A nanobody against the thioredoxin-like protein YusE

Two glutamates sit side by side on a helix of this target, and the second is its most distinctive feature: an exposed negative charge that several binder side chains converge on. Close by lies a greasy patch, edged by a strand-like stretch whose backbone is open to pairing. The target is YusE from Sporolactobacillaceae, a thioredoxin-like protein, and the binder is a nanobody. Numbering simply counts along each chain as shown, not by an antibody scheme.

Target sequence: MKDLSVEAYETMSEDGVVGLFFKTPFCGTCQLAEQLLNLTFQALDGKGTPTYMCRAGEWEEYLSEWRIESVPCLIFVKDGQVLEKLYAFESVTKLYQLYQHYQ

Starting nanobody, the first parent sequence: QVQLQESGGGLVQSGGSLRLSCAASRNDIIFKVMGWYRQAPGNQRELVASISSSGNTLYVDSVKGRFTISRDIAENTVYLQMNSLNPEDTAVYYCKGILRESGGRYIYWGKGTQVTVSS

Predicted starting complex, target first:
Amino acid sequence: MKDLSVEAYETMSEDGVVGLFFKTPFCGTCQLAEQLLNLTFQALDGKGTPTYMCRAGEWEEYLSEWRIESVPCLIFVKDGQVLEKLYAFESVTKLYQLYQHYQ
Amino acid sequence: QVQLQESGGGLVQSGGSLRLSCAASRNDIIFKVMGWYRQAPGNQRELVASISSSGNTLYVDSVKGRFTISRDIAENTVYLQMNSLNPEDTAVYYCKGILRESGGRYIYWGKGTQVTVSS
Repeated sequence: MKDLSVEAYETMSEDGVVGLFFKTPFCGTCQLAEQLLNLTFQALDGKGTPTYMCRAGEWEEYLSEWRIESVPCLIFVKDGQVLEKLYAFESVTKLYQLYQHYQ
Repeated sequence: QVQLQESGGGLVQSGGSLRLSCAASRNDIIFKVMGWYRQAPGNQRELVASISSSGNTLYVDSVKGRFTISRDIAENTVYLQMNSLNPEDTAVYYCKGILRESGGRYIYWGKGTQVTVSS
């Protein structure tokens, strides 16, 4: 999962859905969520929505505008609009189904 | 041109509470976002909580339910109420402000205040 800066997001010409995963350093729940996502990406075999790792401290203005209330958090965004927010990373199976929905 | 000054740090026993304050040197500007960060010895500075000018708040999972961020727009001050403190909360706490002005994004940091939680 590639790291994405705010500047790179703002110059991105992507017109499809993208996944943004917000984390902080030294966060055990973030590490578990990231592990589940990485397993999910392996199961998707490159067919899932592009998903980026976002350092919450760099994204504070967007986190506020999108009313994200806690970290870790995964969102799906299209054209600057949040389609879904996920705070609970329950299982690879549930994440896989979520990514199939947004393909 | 703008300085942020933290206060309210100190030594407290586990289970105790502290209230941090951070005042800006001017009250004629409004930060888009204000936040609290902390840095324990040997670690990188990490986000703890943030609050926007419209009152939207964010907490990291490790402090959610224990810490409350708030701000007073008129006094240009941000607060962090820290309850149920444990030794893992020991760190220097830094105030941060993000200002949007004509053509620019400006980041301001306070000098930090020490919080020490004894077992």

The glutamates are E60 and E61. In the starting model, the binder's K96, R100 and R105, all in CDR3, form salt bridges with one or the other. In CDR2, L58 covers the target's greasy patch of L63, I68 and V71, while Y59 pairs backbone to backbone with E69 and V71. Structures and outcomes alike are computed: each edit is judged by a prediction model's view of the interface, and nothing here is measured.

Problem: I'm tempted to drop N56D from the panel. N56, in CDR2, uses its side chain to hydrogen-bond the backbone of the target's S64. Would dropping the edit mean missing a better binder?

Solution: No, drop it; predicted binding declines. D56 has no reliable position in the model, so the link to S64 can't be counted on. Probably the neutral amide suits this spot better than a negative charge. The parent sequence is unchanged.

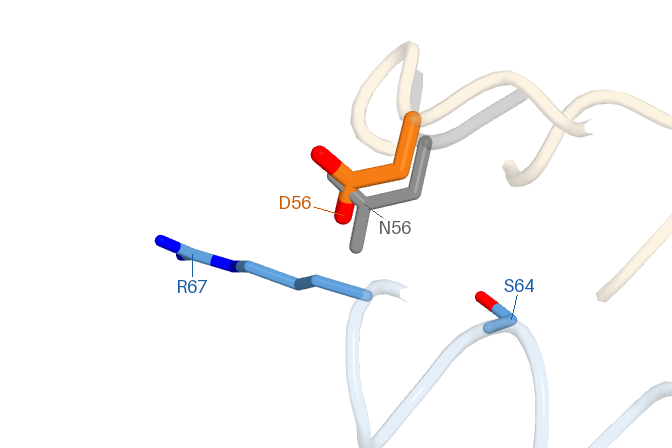
N56D, with the old side chain in gray, the new one in orange and the target's S64 and R67 in blue. Throughout, dashed lines are the polar contacts of just the one model drawn; some don't hold up in repeat predictions, and the text doesn't count them.

Problem: Tell me if L58D compromises binding. L58, in CDR2, rests against the target's L63, I68, E69 and V71.

Solution: Yes, binding is predicted to be compromised. The model can't settle where D58 goes. The likely reason is that a small charged group is a poor partner for a greasy patch, and it also sits near the negative E69. L58 stays.

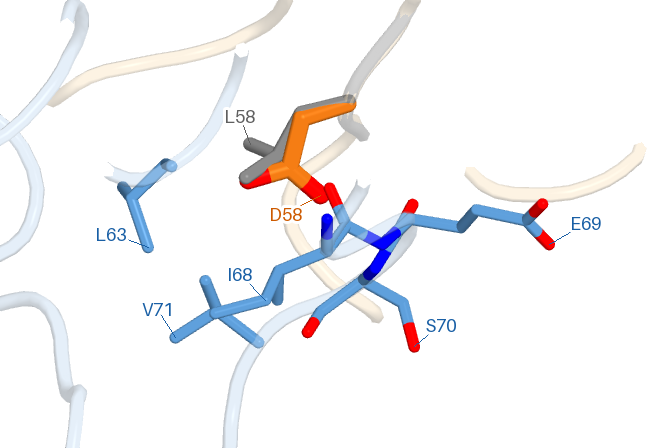
L58D laid onto the earlier design's pose, with the target's L63, I68, E69, S70 and V71.

Problem: Hypothetically, would R105K make this binder worse at binding the target or better? R105, in CDR3, forms a salt bridge with the target's E61.

Solution: Better, and by a large margin in the prediction. K105 keeps the salt bridge with E61, so the positive charge is preserved. The listed contacts don't show why lysine should outdo arginine. R105K is carried forward into the parent sequence.

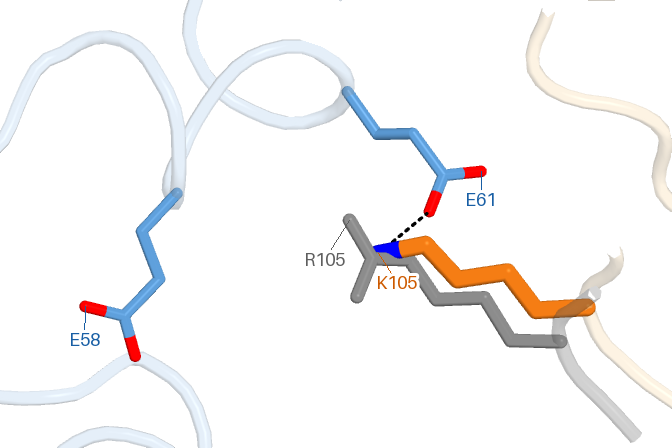
R105K, with the target's E58 and E61.

Problem: I'm tempted to drop the mutant L58Q + I98L + R100E. In the parent sequence L58 covers the greasy patch, I98 lies against E60 and E61, and R100 forms a salt bridge with E61. Would that mean missing a better binder?

Solution: No, drop it; predicted binding falls sharply. The whole pose shifts: Q58 now hydrogen-bonds the target's E7, L98 rests on E10, and E100 sits close to E61 with the same charge. That repulsion plausibly hurts, but with three edits together the blame can't be divided.

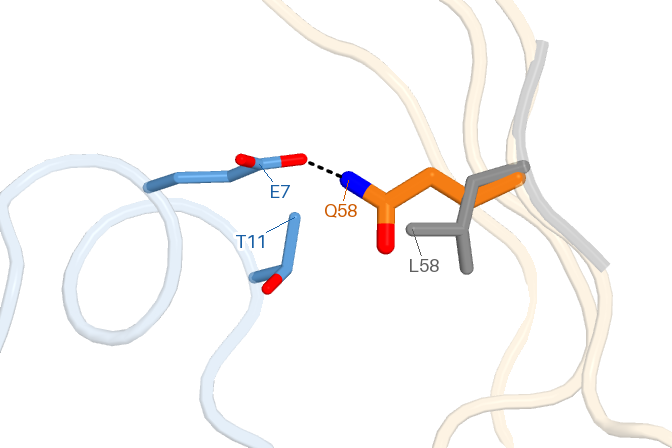
L58Q, with the old binder laid onto the new pose, and the target's E7 and T11.

Problem: Tell me if I98R compromises binding. I98, in CDR3, nestles against both target glutamates, E60 and E61.

Solution: Yes, binding is badly compromised in the prediction. One might expect arginine to welcome two glutamates, yet R98 finds no dependable position. It seems that this spot calls for a compact greasy side chain, and that extra positive charge doesn't make up for losing it.

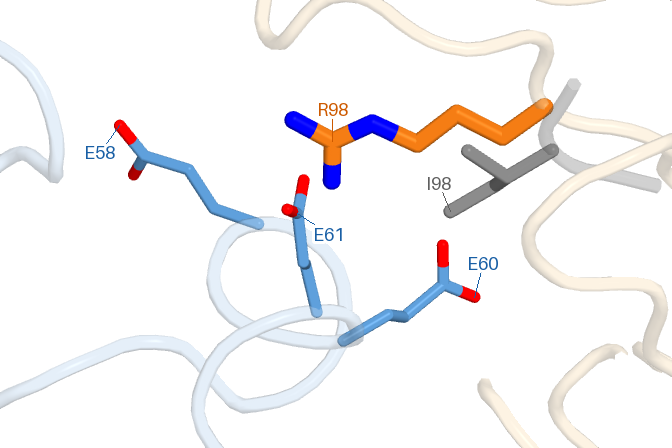
I98R, with the target's E58, E60 and E61.

Problem: Hypothetically, would Y59T make this binder worse at binding the target or better? Y59, in CDR2, pairs through its backbone with the target's E69 and V71.

Solution: Worse, according to the model. T59 keeps the backbone pairing with E69 and gains a backbone hydrogen bond to S70, but the pairing with V71 goes. Elsewhere, the binder's Q44 loses touch with the target's F26. Threonine is smaller and has no aromatic ring, which may leave this strand less well held.

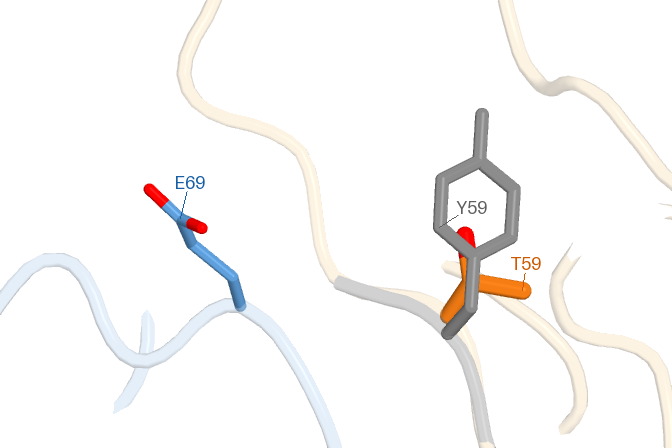
Y59T, with the target's E69.

Problem: I'm tempted to drop R100L from the panel. R100, in CDR3, forms a salt bridge with the target's E61. Would that mean missing a better binder?

Solution: No, drop it; binding is predicted to decline steeply. L100 still touches E61 but has no charge to offer it, which is the likely reason for the loss. The binder's K32 and V33, both in CDR1, also lose their contact with E61.

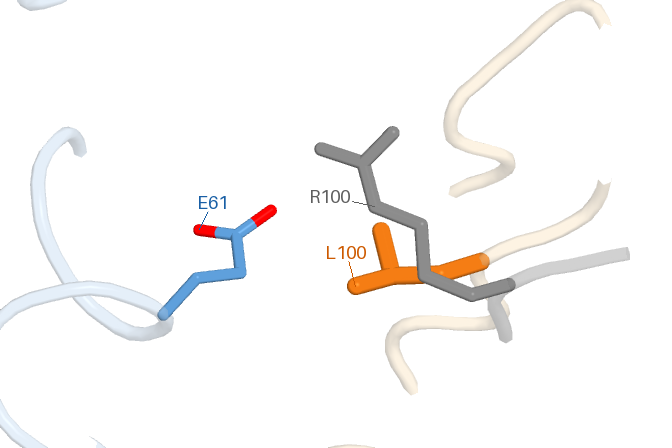
R100L, with the target's E61.

Problem: Tell me if Y59F compromises binding. The edit removes only the hydroxyl of Y59, whose backbone pairs with the target's E69 and V71.

Solution: No, binding is predicted to stay intact, at about the parent's level. F59 keeps both backbone pairings, though V33 drops its contact with E61. Since the aromatic ring remains, the hydroxyl appears to matter little here. With no gain, the parent sequence keeps Y59.

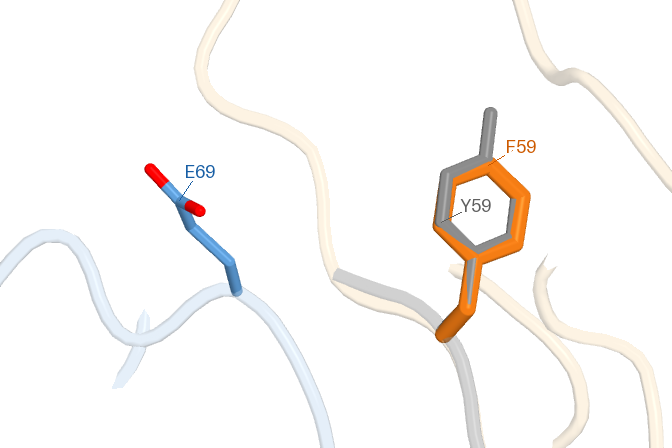
Y59F, with the target's E69.

Problem: Hypothetically, would G104E make this binder worse at binding the target or better? G104, in CDR3 beside K105, has no lasting contact with the target.

Solution: Better, the model predicts. E104 makes no lasting contact either, and two others disappear: V33 with E61, and S52 with S64. The contacts therefore don't explain the gain, nor would a negative charge be expected to attract the target's glutamates. G104E joins R105K in the parent sequence.

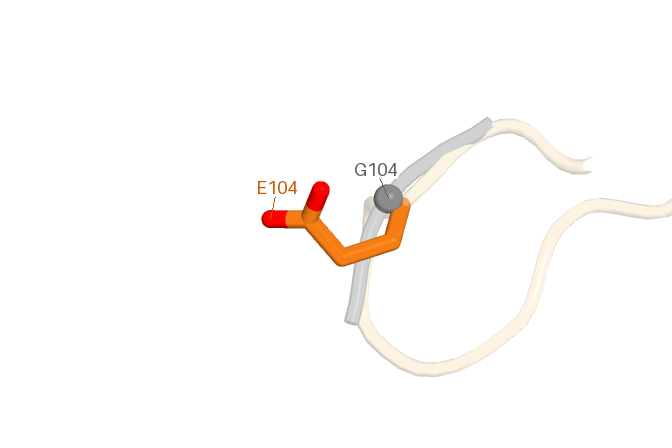
G104E, with no target residue close enough to be drawn.

Problem: I'm tempted to drop K96R from the panel. K96, in CDR3, lies along the target's E60 and forms a salt bridge with it. Would that mean missing a better binder?

Solution: No, drop it; predicted binding declines. This is puzzling, because R96 keeps the salt bridge and adds a side-chain hydrogen bond to the backbone of G57, while V33 regains E61. The contacts don't account for the loss; they show only that matching the charge isn't enough.

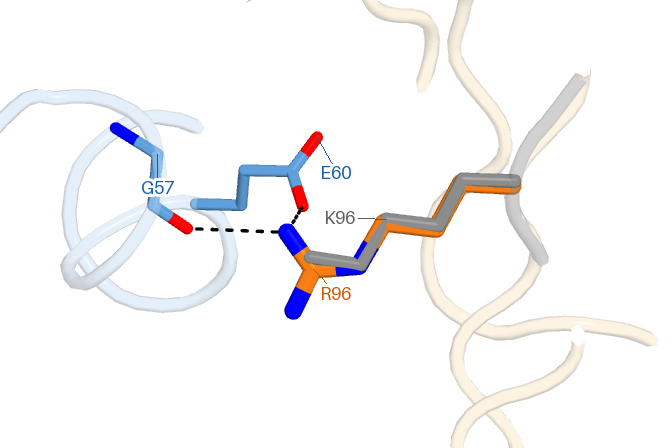
K96R, with the target's G57 and E60.

Problem: Tell me if K105Y compromises binding. K105, in CDR3, forms a salt bridge with the target's E61.

Solution: Yes, binding is severely compromised in the prediction. Y105 has no trustworthy placement, and tyrosine carries no positive charge to pair with E61. Losing that charge is the simplest explanation.

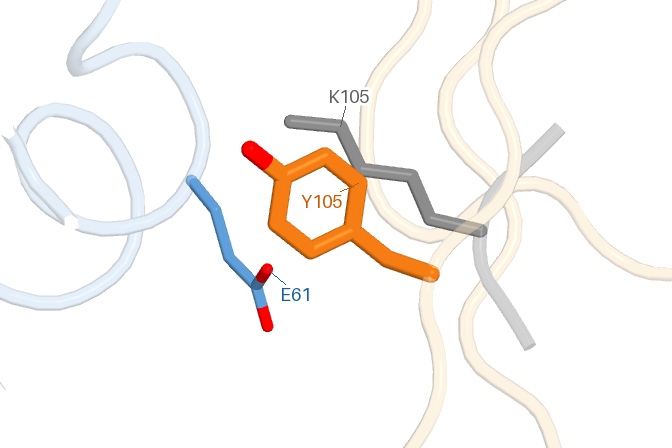
K105Y, with the target's E61.

Problem: Hypothetically, would L58I make this binder worse at binding the target or better? L58 touches L63, I68, E69 and V71, and isoleucine is just as greasy, with its branch in a different place.

Solution: Worse, by prediction. I58 reaches only L63. V33 gains E60, S52 gains S64 and K96 gains the backbone of G57, but L47 loses A56 and D61 loses T29. The side chain's shape, not just its greasiness, seems to matter.

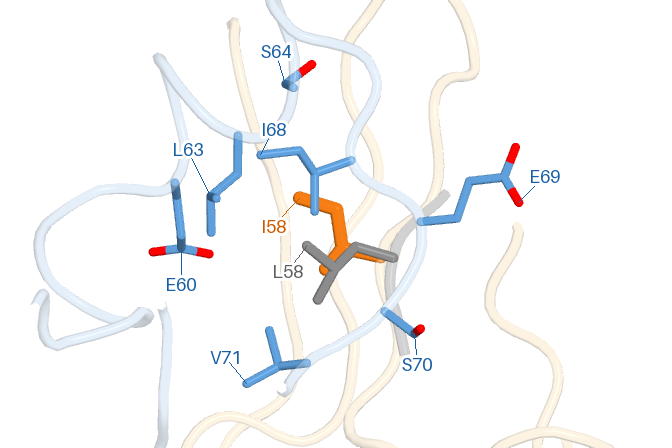
L58I, with the target's E60, L63, S64, I68, E69, S70 and V71.

Problem: I'm tempted to drop I98L from the panel. I98, in CDR3, sits against the target's E60 and E61. Would that mean missing a better binder?

Solution: No, it is predicted to bind about the same. L98 touches E61 only, while V33 picks up E60. Y37 loses its hydrogen bond to the backbone of G57, and K105 its salt bridge with E61. A similar greasy side chain appears to be tolerated. The parent sequence keeps I98.

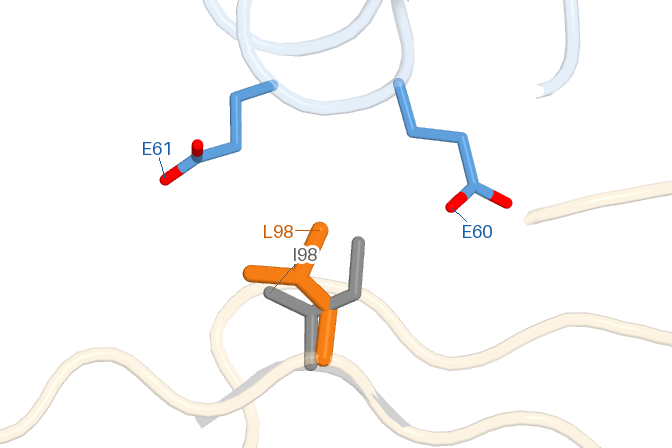
I98L, with the target's E60 and E61.

Problem: Tell me if K32Y compromises binding. K32, in CDR1, forms a salt bridge with the target's E61.

Solution: Yes, binding is strongly compromised in the model's view. Y32 still rests against E61, but contact alone doesn't replace the lost positive charge, which is the probable cause.

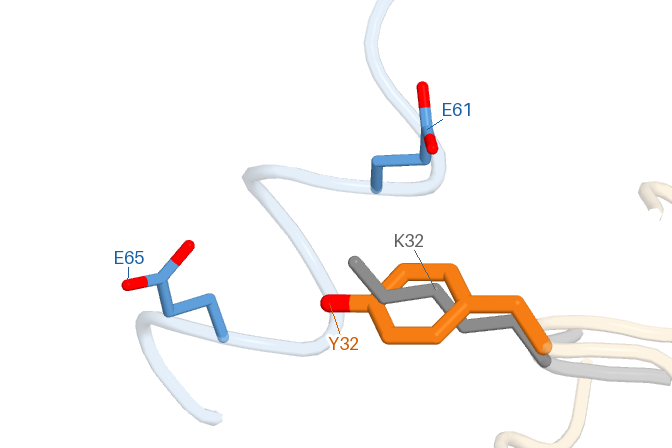
K32Y, with the target's E61 and E65.

Problem: Hypothetically, would S52E make this binder worse at binding the target or better? S52, in CDR2, only grazes the target's S64.

Solution: Worse, and by a wide margin in the prediction. E52 can't be placed with any certainty. A long, charged side chain may simply be too much where a small serine sits.

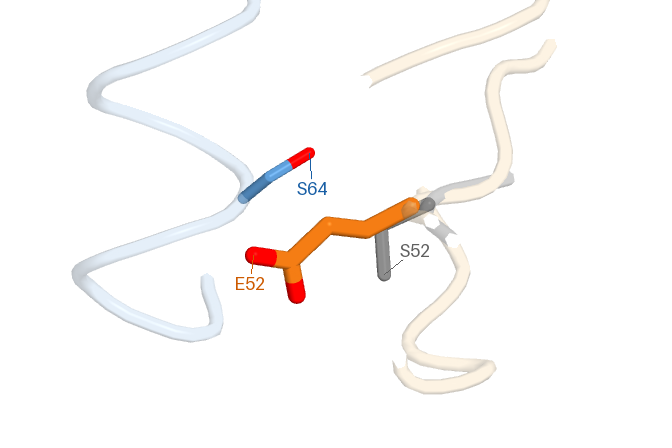
S52E, with the target's S64.

Problem: I'm tempted to drop L58Y from the panel. L58 covers L63, I68, E69 and V71 on the target. Would that mean missing a better binder?

Solution: No, drop it; predicted binding drops heavily. Y58 touches L63 and E69 but not I68 or V71. V33 gains E61 and L47 gains G57 and E60, yet Y37 loses its contacts with those same two residues and N43 leaves F26. The larger, partly polar ring seems a poor fit.

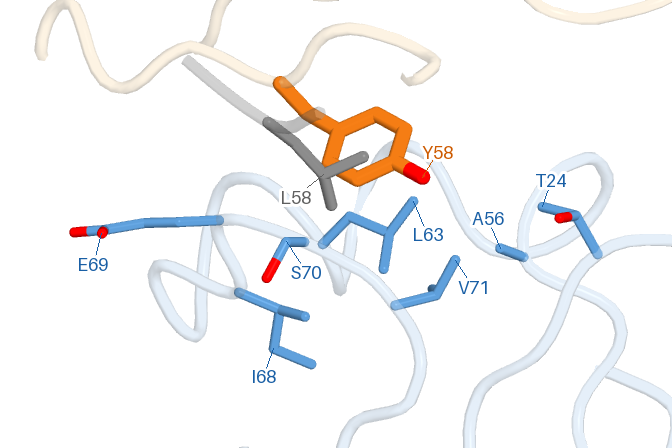
L58Y, with the target's T24, A56, L63, I68, E69, S70 and V71.

Problem: Tell me if S52L compromises binding. S52 makes only a light contact with the target's S64, and leucine is larger and greasy.

Solution: Yes, binding is greatly compromised, the model predicts. L52, like E52, has no reliable position. Those two side chains differ in chemistry but share bulk, so size is the likelier problem.

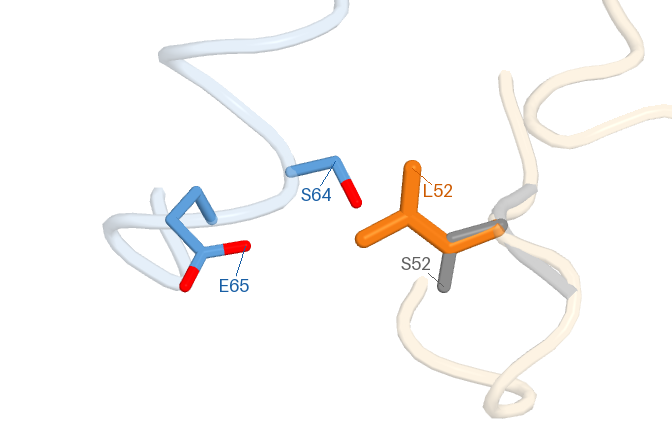
S52L laid onto the earlier design's pose, with the target's S64 and E65.

Problem: Hypothetically, would the mutant I30T + S53D + S54E make this binder worse at binding the target or better? I30 is in CDR1, S53 and S54 are in CDR2, and none of them has a lasting contact with the target.

Solution: Better, by prediction. E54 comes just within reach of the target's R67, whose opposite charge may help; T30 and D53 still touch nothing lasting. V33 regains E61, while K32 gives up its salt bridge there. The gain belongs to the three edits jointly. All three are carried forward.

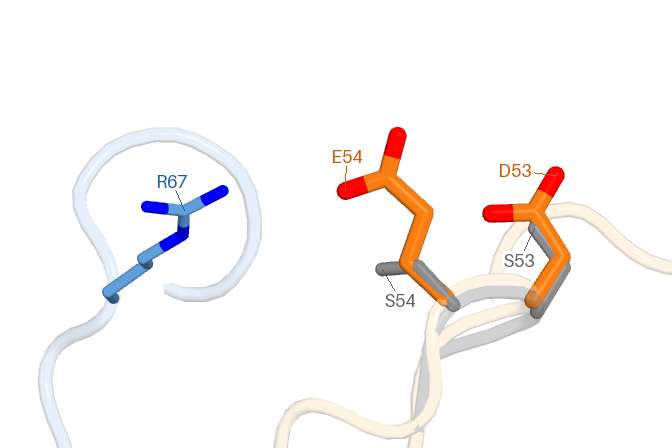
S53D and S54E, with the target's R67.

The best design overall is this last mutant, carrying I30T, S53D, S54E, G104E and R105K. It is predicted to be far better than the starting nanobody, and its modelled interface is confident.

Final nanobody: QVQLQESGGGLVQSGGSLRLSCAASRNDITFKVMGWYRQAPGNQRELVASISDEGNTLYVDSVKGRFTISRDIAENTVYLQMNSLNPEDTAVYYCKGILRESGEKYIYWGKGTQVTVSS

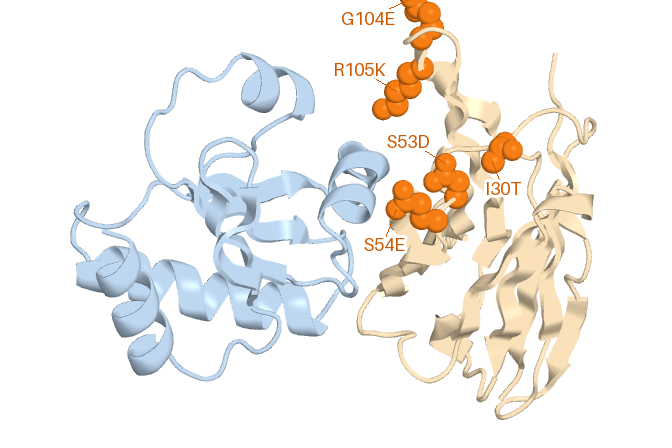
The whole final complex, target in pale blue and binder in pale orange, with side chains that differ from the start as orange spheres.

What does this target want from a binder? The predictions favor positive charge facing E60 and E61. R100 and K105 reach E61, and K96 reaches E60; uncharged replacements at 100 and 105 do badly. Lysine is favored over arginine at 96 and 105, for reasons the contacts don't reveal. K32 is less clear-cut: tyrosine there is costly, yet the final design does without its salt bridge.

Between those charges, position 98 favors a modest greasy side chain, isoleucine or leucine, and not arginine. Position 58 favors leucine itself over the greasy patch: aspartate, isoleucine and tyrosine all lose ground. Position 59 favors an aromatic ring, with or without its hydroxyl, beside the backbone pairing to E69 and V71. Position 52 favors a small side chain, and 56 favors asparagine over aspartate.

Negative charge calls for care. It looks risky facing E61, though the evidence at 100 comes from a combined mutant, but it may help near R67. The gain from G104E is a reminder that a predicted improvement can arrive without a contact to explain it.